User: The target is a JmjC domain-containing protein from Sphingomonadales.

Target sequence: MCVDRPGRAFFEPSELDRLSGAYPLAPTVLRHALTDHPLLTLPALADAAGELPAGHVERRIANAVNGGEFAMDGTARAPVADTIRAIGTNGNWIMLRFVQNIPRYREFLHALMAEIEGVVGAKTGPWRTLKAFVFISAPGTLTPFHFDAEYNILFQIAGDKDFATYPPEPPFLPLDRREAHHRDGDNMLPWRPEYEARAIVHRLAPGDALYVPHAAPHWVRAGSRPSVSLSLTWQSDWSLATGEALAVNPLLRAVGLGLSRPPVWPQRPALHALAARAARRAGLL

Starting minibinder sequence: SYRELFIKTMKKVKGSEELKKDIFFYSLYFLAFFIEHMEEGEEKVYEKYSKLAVKVLKEKYPDVTEEQIKLMIKLHEILYKAYINVLENQ

The two are predicted to dock like this:
């Protein structure tokens, strides 16, 4: 038997069918074959942390709560690579941002995206703006309630996570917060305790992945073991235009007219996005 | 500023909220198509898309008044001048 075997597919065909039935509007859980991938081990991720710009490695407080601050941990002294290697014992929450900027990760992530791009393309056209993030977190840590203006698949690699999703609509995603995000980049959301009971909670073990729809609010809690997760995100012309369409609202507000509301796929935001781009080009926004 | 002039002119438009929103958006679509096609001849493209925006408004609102159309045409001029001003100050 030769040691040169062809690479294994990251998704079985039935998982792609499941994604097709849910994409883009509904979350769904998929099975994946990434848990033993050589780029996703703690030693490999520690090396990756050393290769990223310092601003792309975030270390945040381990005791964050929904509705509270998710502050950088200003007390940390050890090199991030050492913290990653010791994540089981040091109580940290670490995010490696934009790992696609490292060539070996870029190659891997494009191969991963290639397996789903037929499903994505059939519904929302060619993907845009591929990004990837790796979350490395001590047991029990919480990623507080927020949203991302991107489509997302989160791959659980090691440890367990509870991933709670909400519809991308008020009260969970207030229009004014969605508008402001496209101006200032802040994606943290106000929290109310009654939201806890309204979550759809997805319990993810290694080998599970979760598709999270564009703009769906969520929070995430690591289980009793250290957690490693990979997030793969993309955009489409639809998702980008949806964000742009909201940029016209300050001008509508100023003239006393009713505000533009986010479309629900497959409603097309293109004309409102076009109007917003024109207004921006004329210096009106 | 051109933003202030645009707002002031829009506030002069009378009519239903639906009509006012269509004047608002059709005027911005005029500018969007002007920007997209202006290399084909600025004056020709301006006239084509300004007239088209007015035509589409008249088709949807057969009772639109001459004053409402004049204000829409003024909005087109404000948007054009605002855009040219941005280009000249880049």

Advisor: The structures and binding effects that follow all come from computation, and none has been measured.

User: What happens when the binder goes from F to Q at position 24 and A to L at position 32?

Advisor: Predicted affinity falls sharply. In the starting binder, F24 on helix 2 lies against the target's V248, L251, L252, V255 and L257, while A32 touches target L274. The variant has no reliably modelled binding position. A polar glutamine probably suits that hydrophobic patch poorly, though the bulkier L32 could also be responsible.

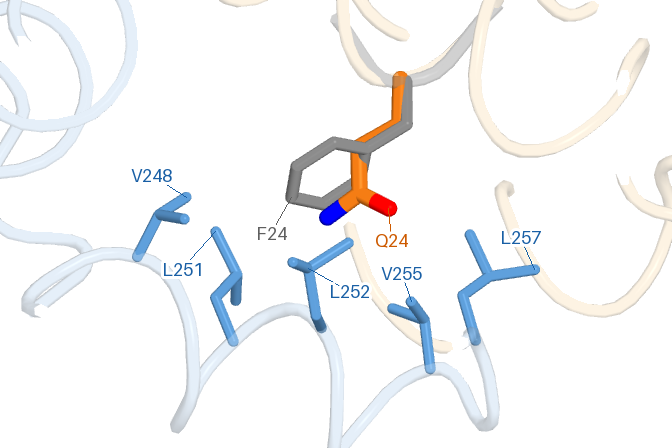
F to Q at position 24, overlaid on the starting pose near V248, L251, L252, V255 and L257, with the old side chain gray, the new one orange and target residues blue. Each close-up shows one of several predicted models, with close polar atoms joined by dashes; the discussion ignores those that don't recur across predictions.

User: What about F to I at position 24 with I to N at position 35?

Advisor: This pair also brings a large fall in predicted affinity. I24 keeps only target V255 and L257 from the patch the ring covers, and N35 scarcely reaches target R281, which I35 rests against. Both mutations give up nonpolar contact, so either could account for the loss.

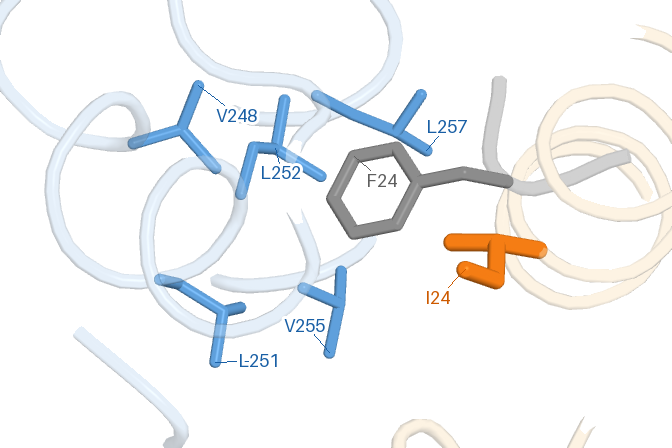
F to I at position 24, with target V248, L251, L252, V255 and L257.

User: And Y to F at position 29?

Advisor: Predicted affinity is essentially unchanged. Either ring on helix 2 sits against target L271 and A275, suggesting that the hydroxyl adds little here. The starting sequence remains the working design.

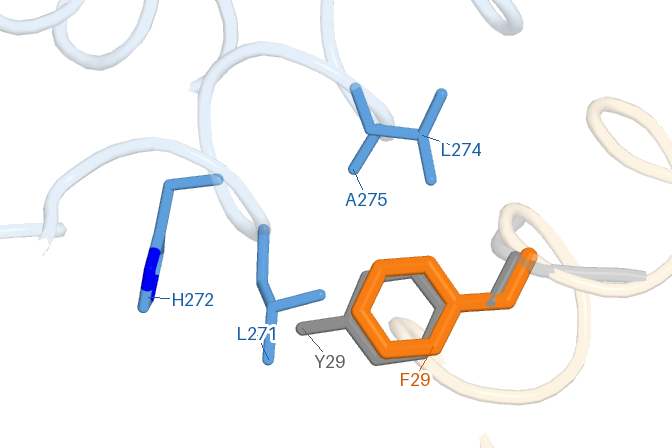
Y to F at position 29, with target L271, H272, L274 and A275.

User: What does M to F at position 72 do?

Advisor: It leaves predicted affinity about where it is. Neither side chain at this helix 4 position makes lasting contact with the target, and the mutation is not kept.

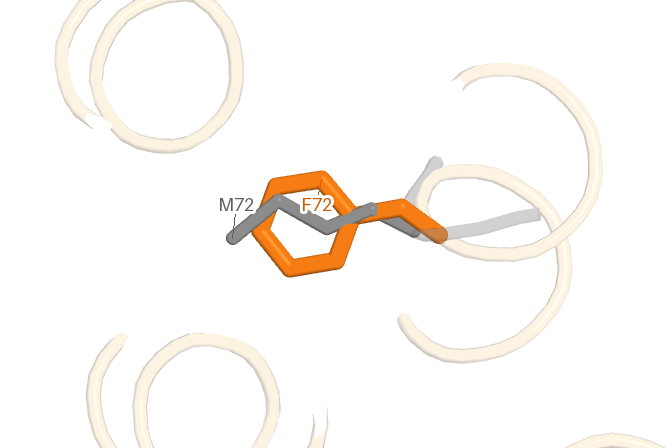
M to F at position 72, with no target residue near enough to show.

User: Suppose we combine F to L at position 24 and L to I at position 79.

Advisor: Predicted affinity holds roughly steady, so the working design stays. L24 retains only target L252, and binder position 79 just grazes target A282 and L284 before and after. Binder Y83 also loses its hydrogen bond to target R281. The contacts don't explain why these losses cost so little.

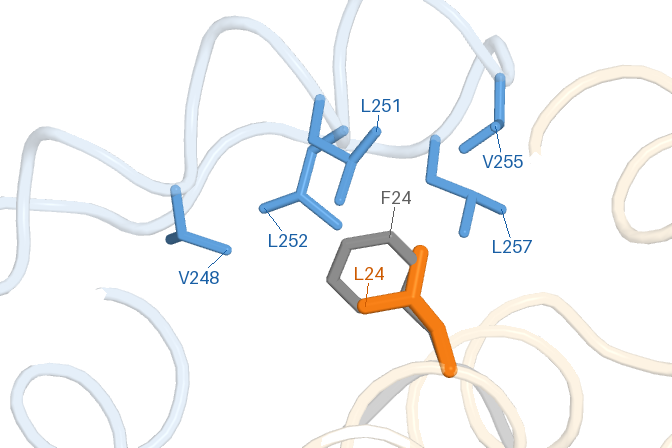
F to L at position 24, with target V248, L251, L252, V255 and L257.

User: How about K to E at position 8 and E to L at position 17?

Advisor: Predicted affinity rises, and this variant becomes the working design. Binder position 8 has no stable target contact either way. On helix 2, E17 hydrogen-bonds to the backbone of target G258, whereas L17 lies against target L257 in the same loop. Elsewhere, binder Y29 gains a hydrogen bond to the backbone of target L271, while binder K21 loses one to G258. Pairing two leucines plausibly helps by burying nonpolar surface, but the charge reversal at position 8 may contribute too.

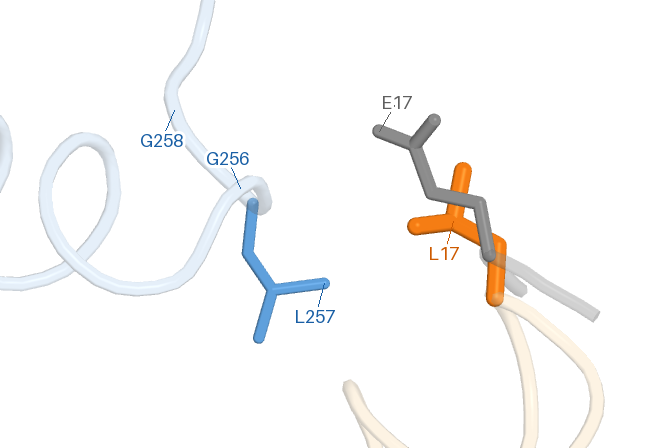
E to L at position 17, with target G256, L257 and G258.

User: From there, what does F to Y at position 25 give?

Advisor: A fall in predicted affinity. Tyrosine meets target L252, H272 and A275, just as phenylalanine does, but binder L17 loses touch with target L257. The added hydroxyl may be awkward to accommodate in this largely nonpolar site.

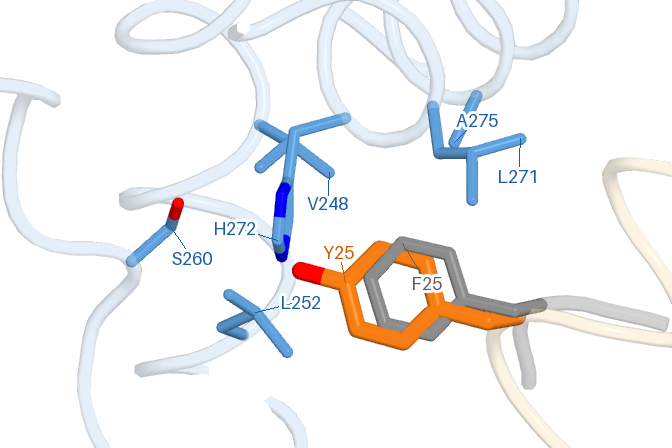
F to Y at position 25, with target V248, L252, S260, L271, H272 and A275.

User: And F to Y at position 25 together with A to L at position 82?

Advisor: Here predicted affinity falls steeply. Y25 again keeps the ring's contacts. On helix 4, A82 sits against target A282, but L82 only brushes A282 and L284. Since the tyrosine alone costs less, leucine probably adds to the damage, perhaps by being too large for such a close approach.

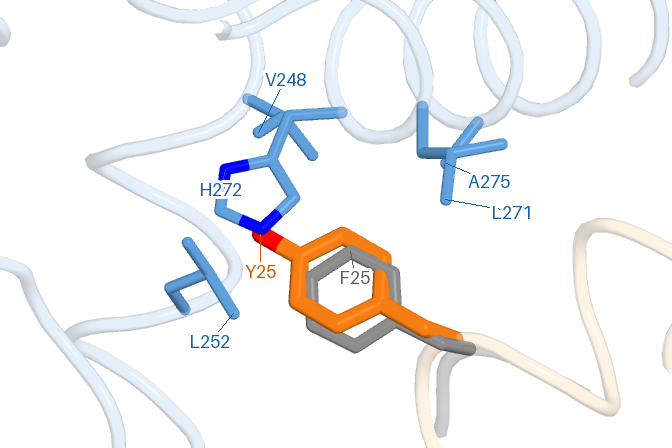
F to Y at position 25, with target V248, L252, L271, H272 and A275.

User: What about A to M at position 82 by itself?

Advisor: That is enough for a large fall in predicted affinity. M82 reaches target L284 as well as A282, yet binder R3 and F6 both lose target L251, and binder Y29 loses target A275. The longer side chain seems to disturb the fit across the interface.

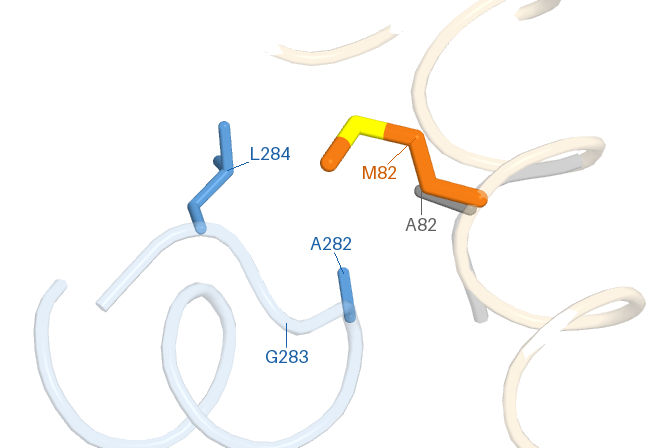
A to M at position 82, with target A282, G283 and L284.

User: What if we make F to E at position 33 and A to S at position 82?

Advisor: Predicted affinity hardly moves, and the pair is not carried forward. Binder position 33 has no persistent target contact in either form. S82 stays against target A282 and adds a hydrogen bond to its backbone, while binder E39 gains a salt bridge with target R281. These bonds bring no net benefit, but serine appears small enough to fit.

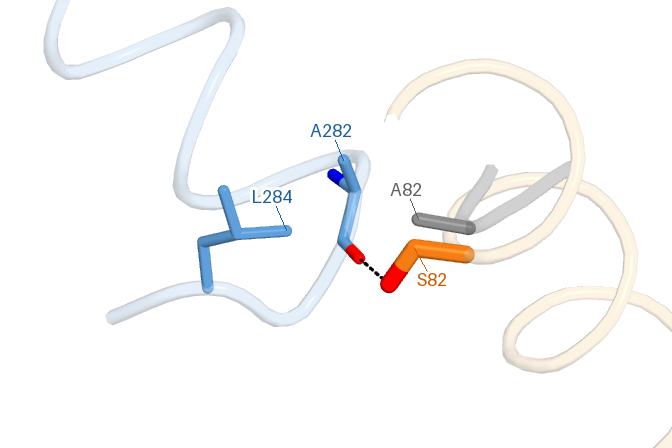
A to S at position 82, with target A282 and L284.

User: How does R to F at position 3 fare?

Advisor: Predicted affinity falls a long way. R3, on helix 1, touches target L251 and L284 and hydrogen-bonds to the backbone of L284. Phenylalanine keeps the nonpolar contacts but cannot make that bond. Because L284 ends the target chain, arginine's positive charge may also suit the terminal carboxylate.

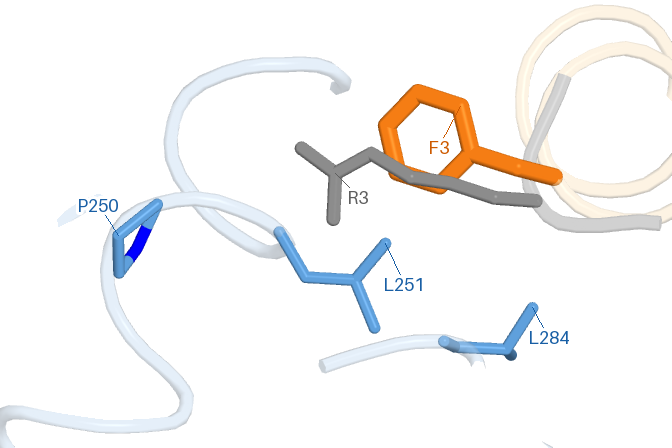
R to F at position 3, with target P250, L251 and L284.

User: What about M to Y at position 10 plus Y to F at position 29?

Advisor: The result is a heavy fall in predicted affinity. Y10 on helix 1 touches target V255, as M10 does. F29 keeps target L274 but loses A275 and L271, including the backbone hydrogen bond. Binder F6, A32 and V86 lose contacts too, suggesting a wider shift that this pair alone cannot assign to either mutation.

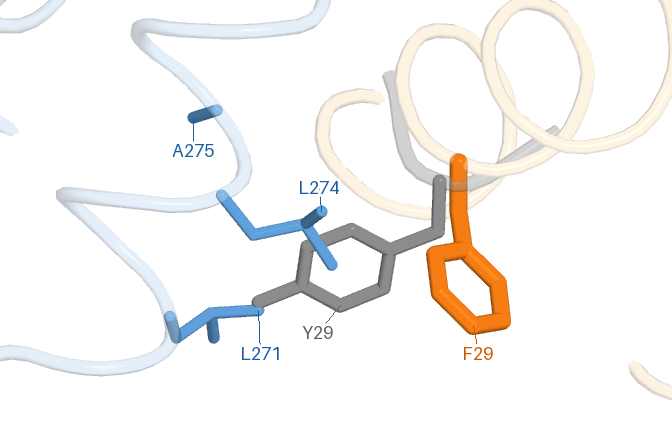
Y to F at position 29, with target L271, L274 and A275.

User: And F to M at position 24 with A to W at position 82?

Advisor: Predicted affinity falls drastically, and no dependable bound arrangement emerges. The variant removes the ring that covers target L251, L252, V255 and L257, and puts a very large one where alanine meets target A282. Crowding at binder position 82 would fit the earlier results, though M24 may share the blame.

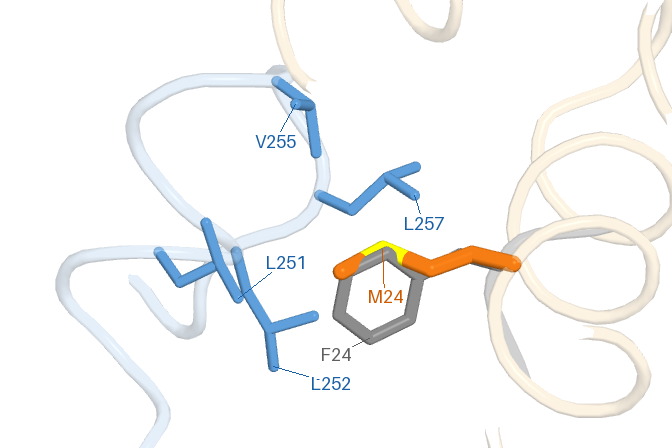
F to M at position 24, with target L251, L252, V255 and L257.

User: What does Y to F at position 29 do alone in the current working design?

Advisor: Predicted affinity rises, making this the new working design, with E8, L17 and F29. The ring stays against target L271, L274 and A275, and only the hydrogen bond to the L271 backbone goes. The contacts don't explain the gain, and the same mutation is neutral in the starting sequence, so its value seems to depend on context. This result also points to Y10 as the likely problem when the two are combined.

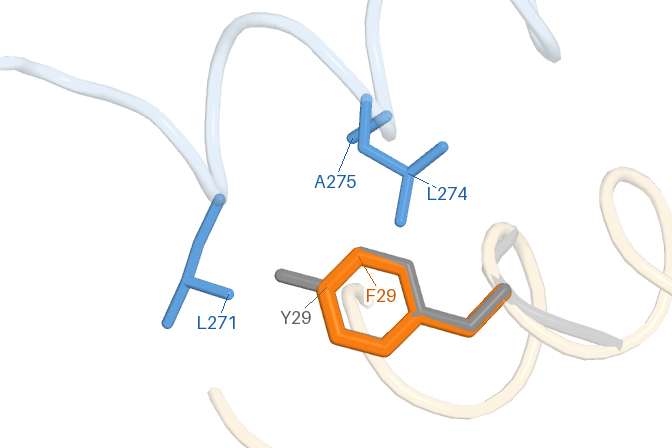
Y to F at position 29, with target L271, L274 and A275.

User: What about V to I at position 86?

Advisor: There is no appreciable change in predicted affinity. Both side chains touch target A282 from helix 4, so the extra carbon seems to add little. The working design keeps valine.

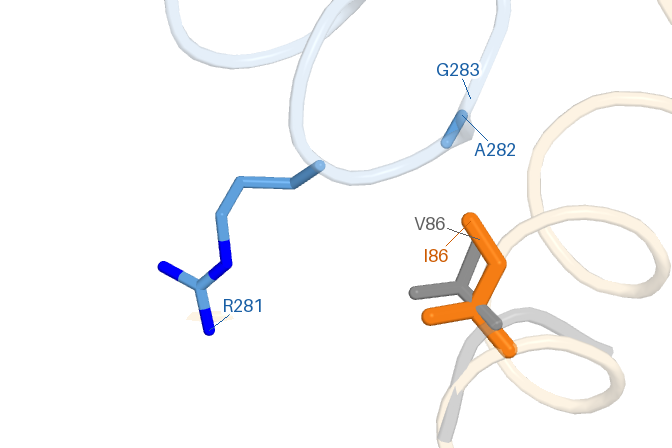
V to I at position 86, with target R281, A282 and G283.

User: And F to V at position 25?

Advisor: Predicted affinity falls markedly, by a wide margin. F25 nestles among target L252, L271, H272 and A275, whereas V25 holds no steady contact, and binder F29 loses A275 as well. Valine is hydrophobic but probably too short to fill the site.

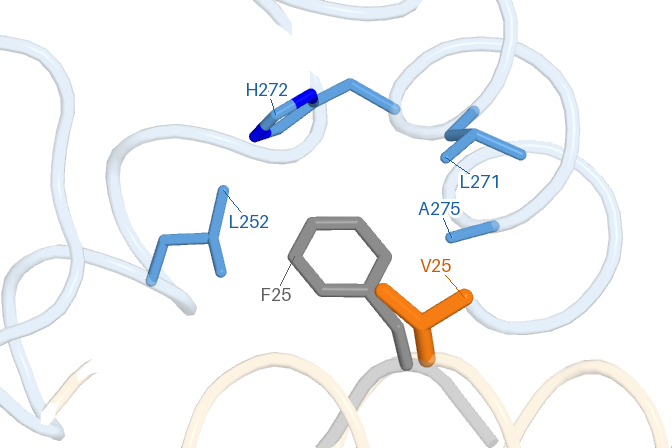
F to V at position 25, with target L252, L271, H272 and A275.

User: Which design is best overall?

Advisor: The working design, carrying K to E at position 8, E to L at position 17 and Y to F at position 29. Its predicted affinity is far above that of the start, and its interface is modelled with confidence.

Final sequence: SYRELFIETMKKVKGSLELKKDIFFYSLFFLAFFIEHMEEGEEKVYEKYSKLAVKVLKEKYPDVTEEQIKLMIKLHEILYKAYINVLENQ

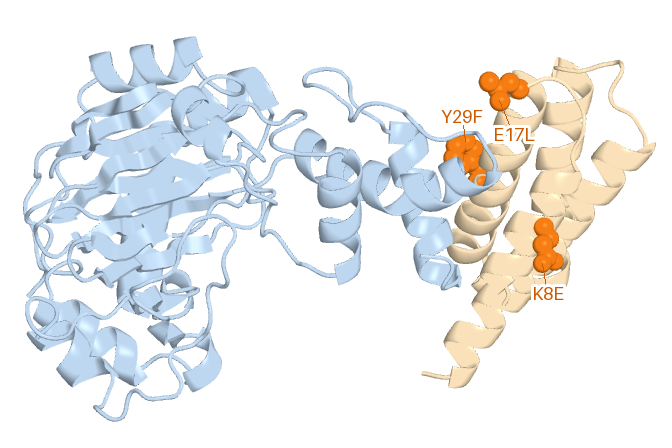
The whole final complex, with the target pale blue, the binder pale orange and side chains that differ from the start as orange spheres.

User: What does this target want from a binder?

Advisor: The predictions favor a mostly hydrophobic face, centered on binder helix 2. F24 covers target L251, L252, V255 and L257, while F25 and F29 meet the helix bearing target L271 and A275. Phenylalanine is the best-supported choice at 25, where both tyrosine and valine lower predicted affinity, and it matches or beats tyrosine at 29. At 24, only leucine appears tolerated among the replacements, though each comes with a second mutation. Leucine at 17, introduced alongside E8, extends the nonpolar face to target L257.

On either side, the predictions favor arginine at binder position 3, bonding to the backbone of target L284, and a small residue, alanine or serine, at 82 against target A282. They argue against bulk at 82, phenylalanine at 3 and probably tyrosine at 10. Extra contacts or hydrogen bonds alone do not reliably raise predicted affinity, so each side chain should fit its site without disturbing the rest of the interface.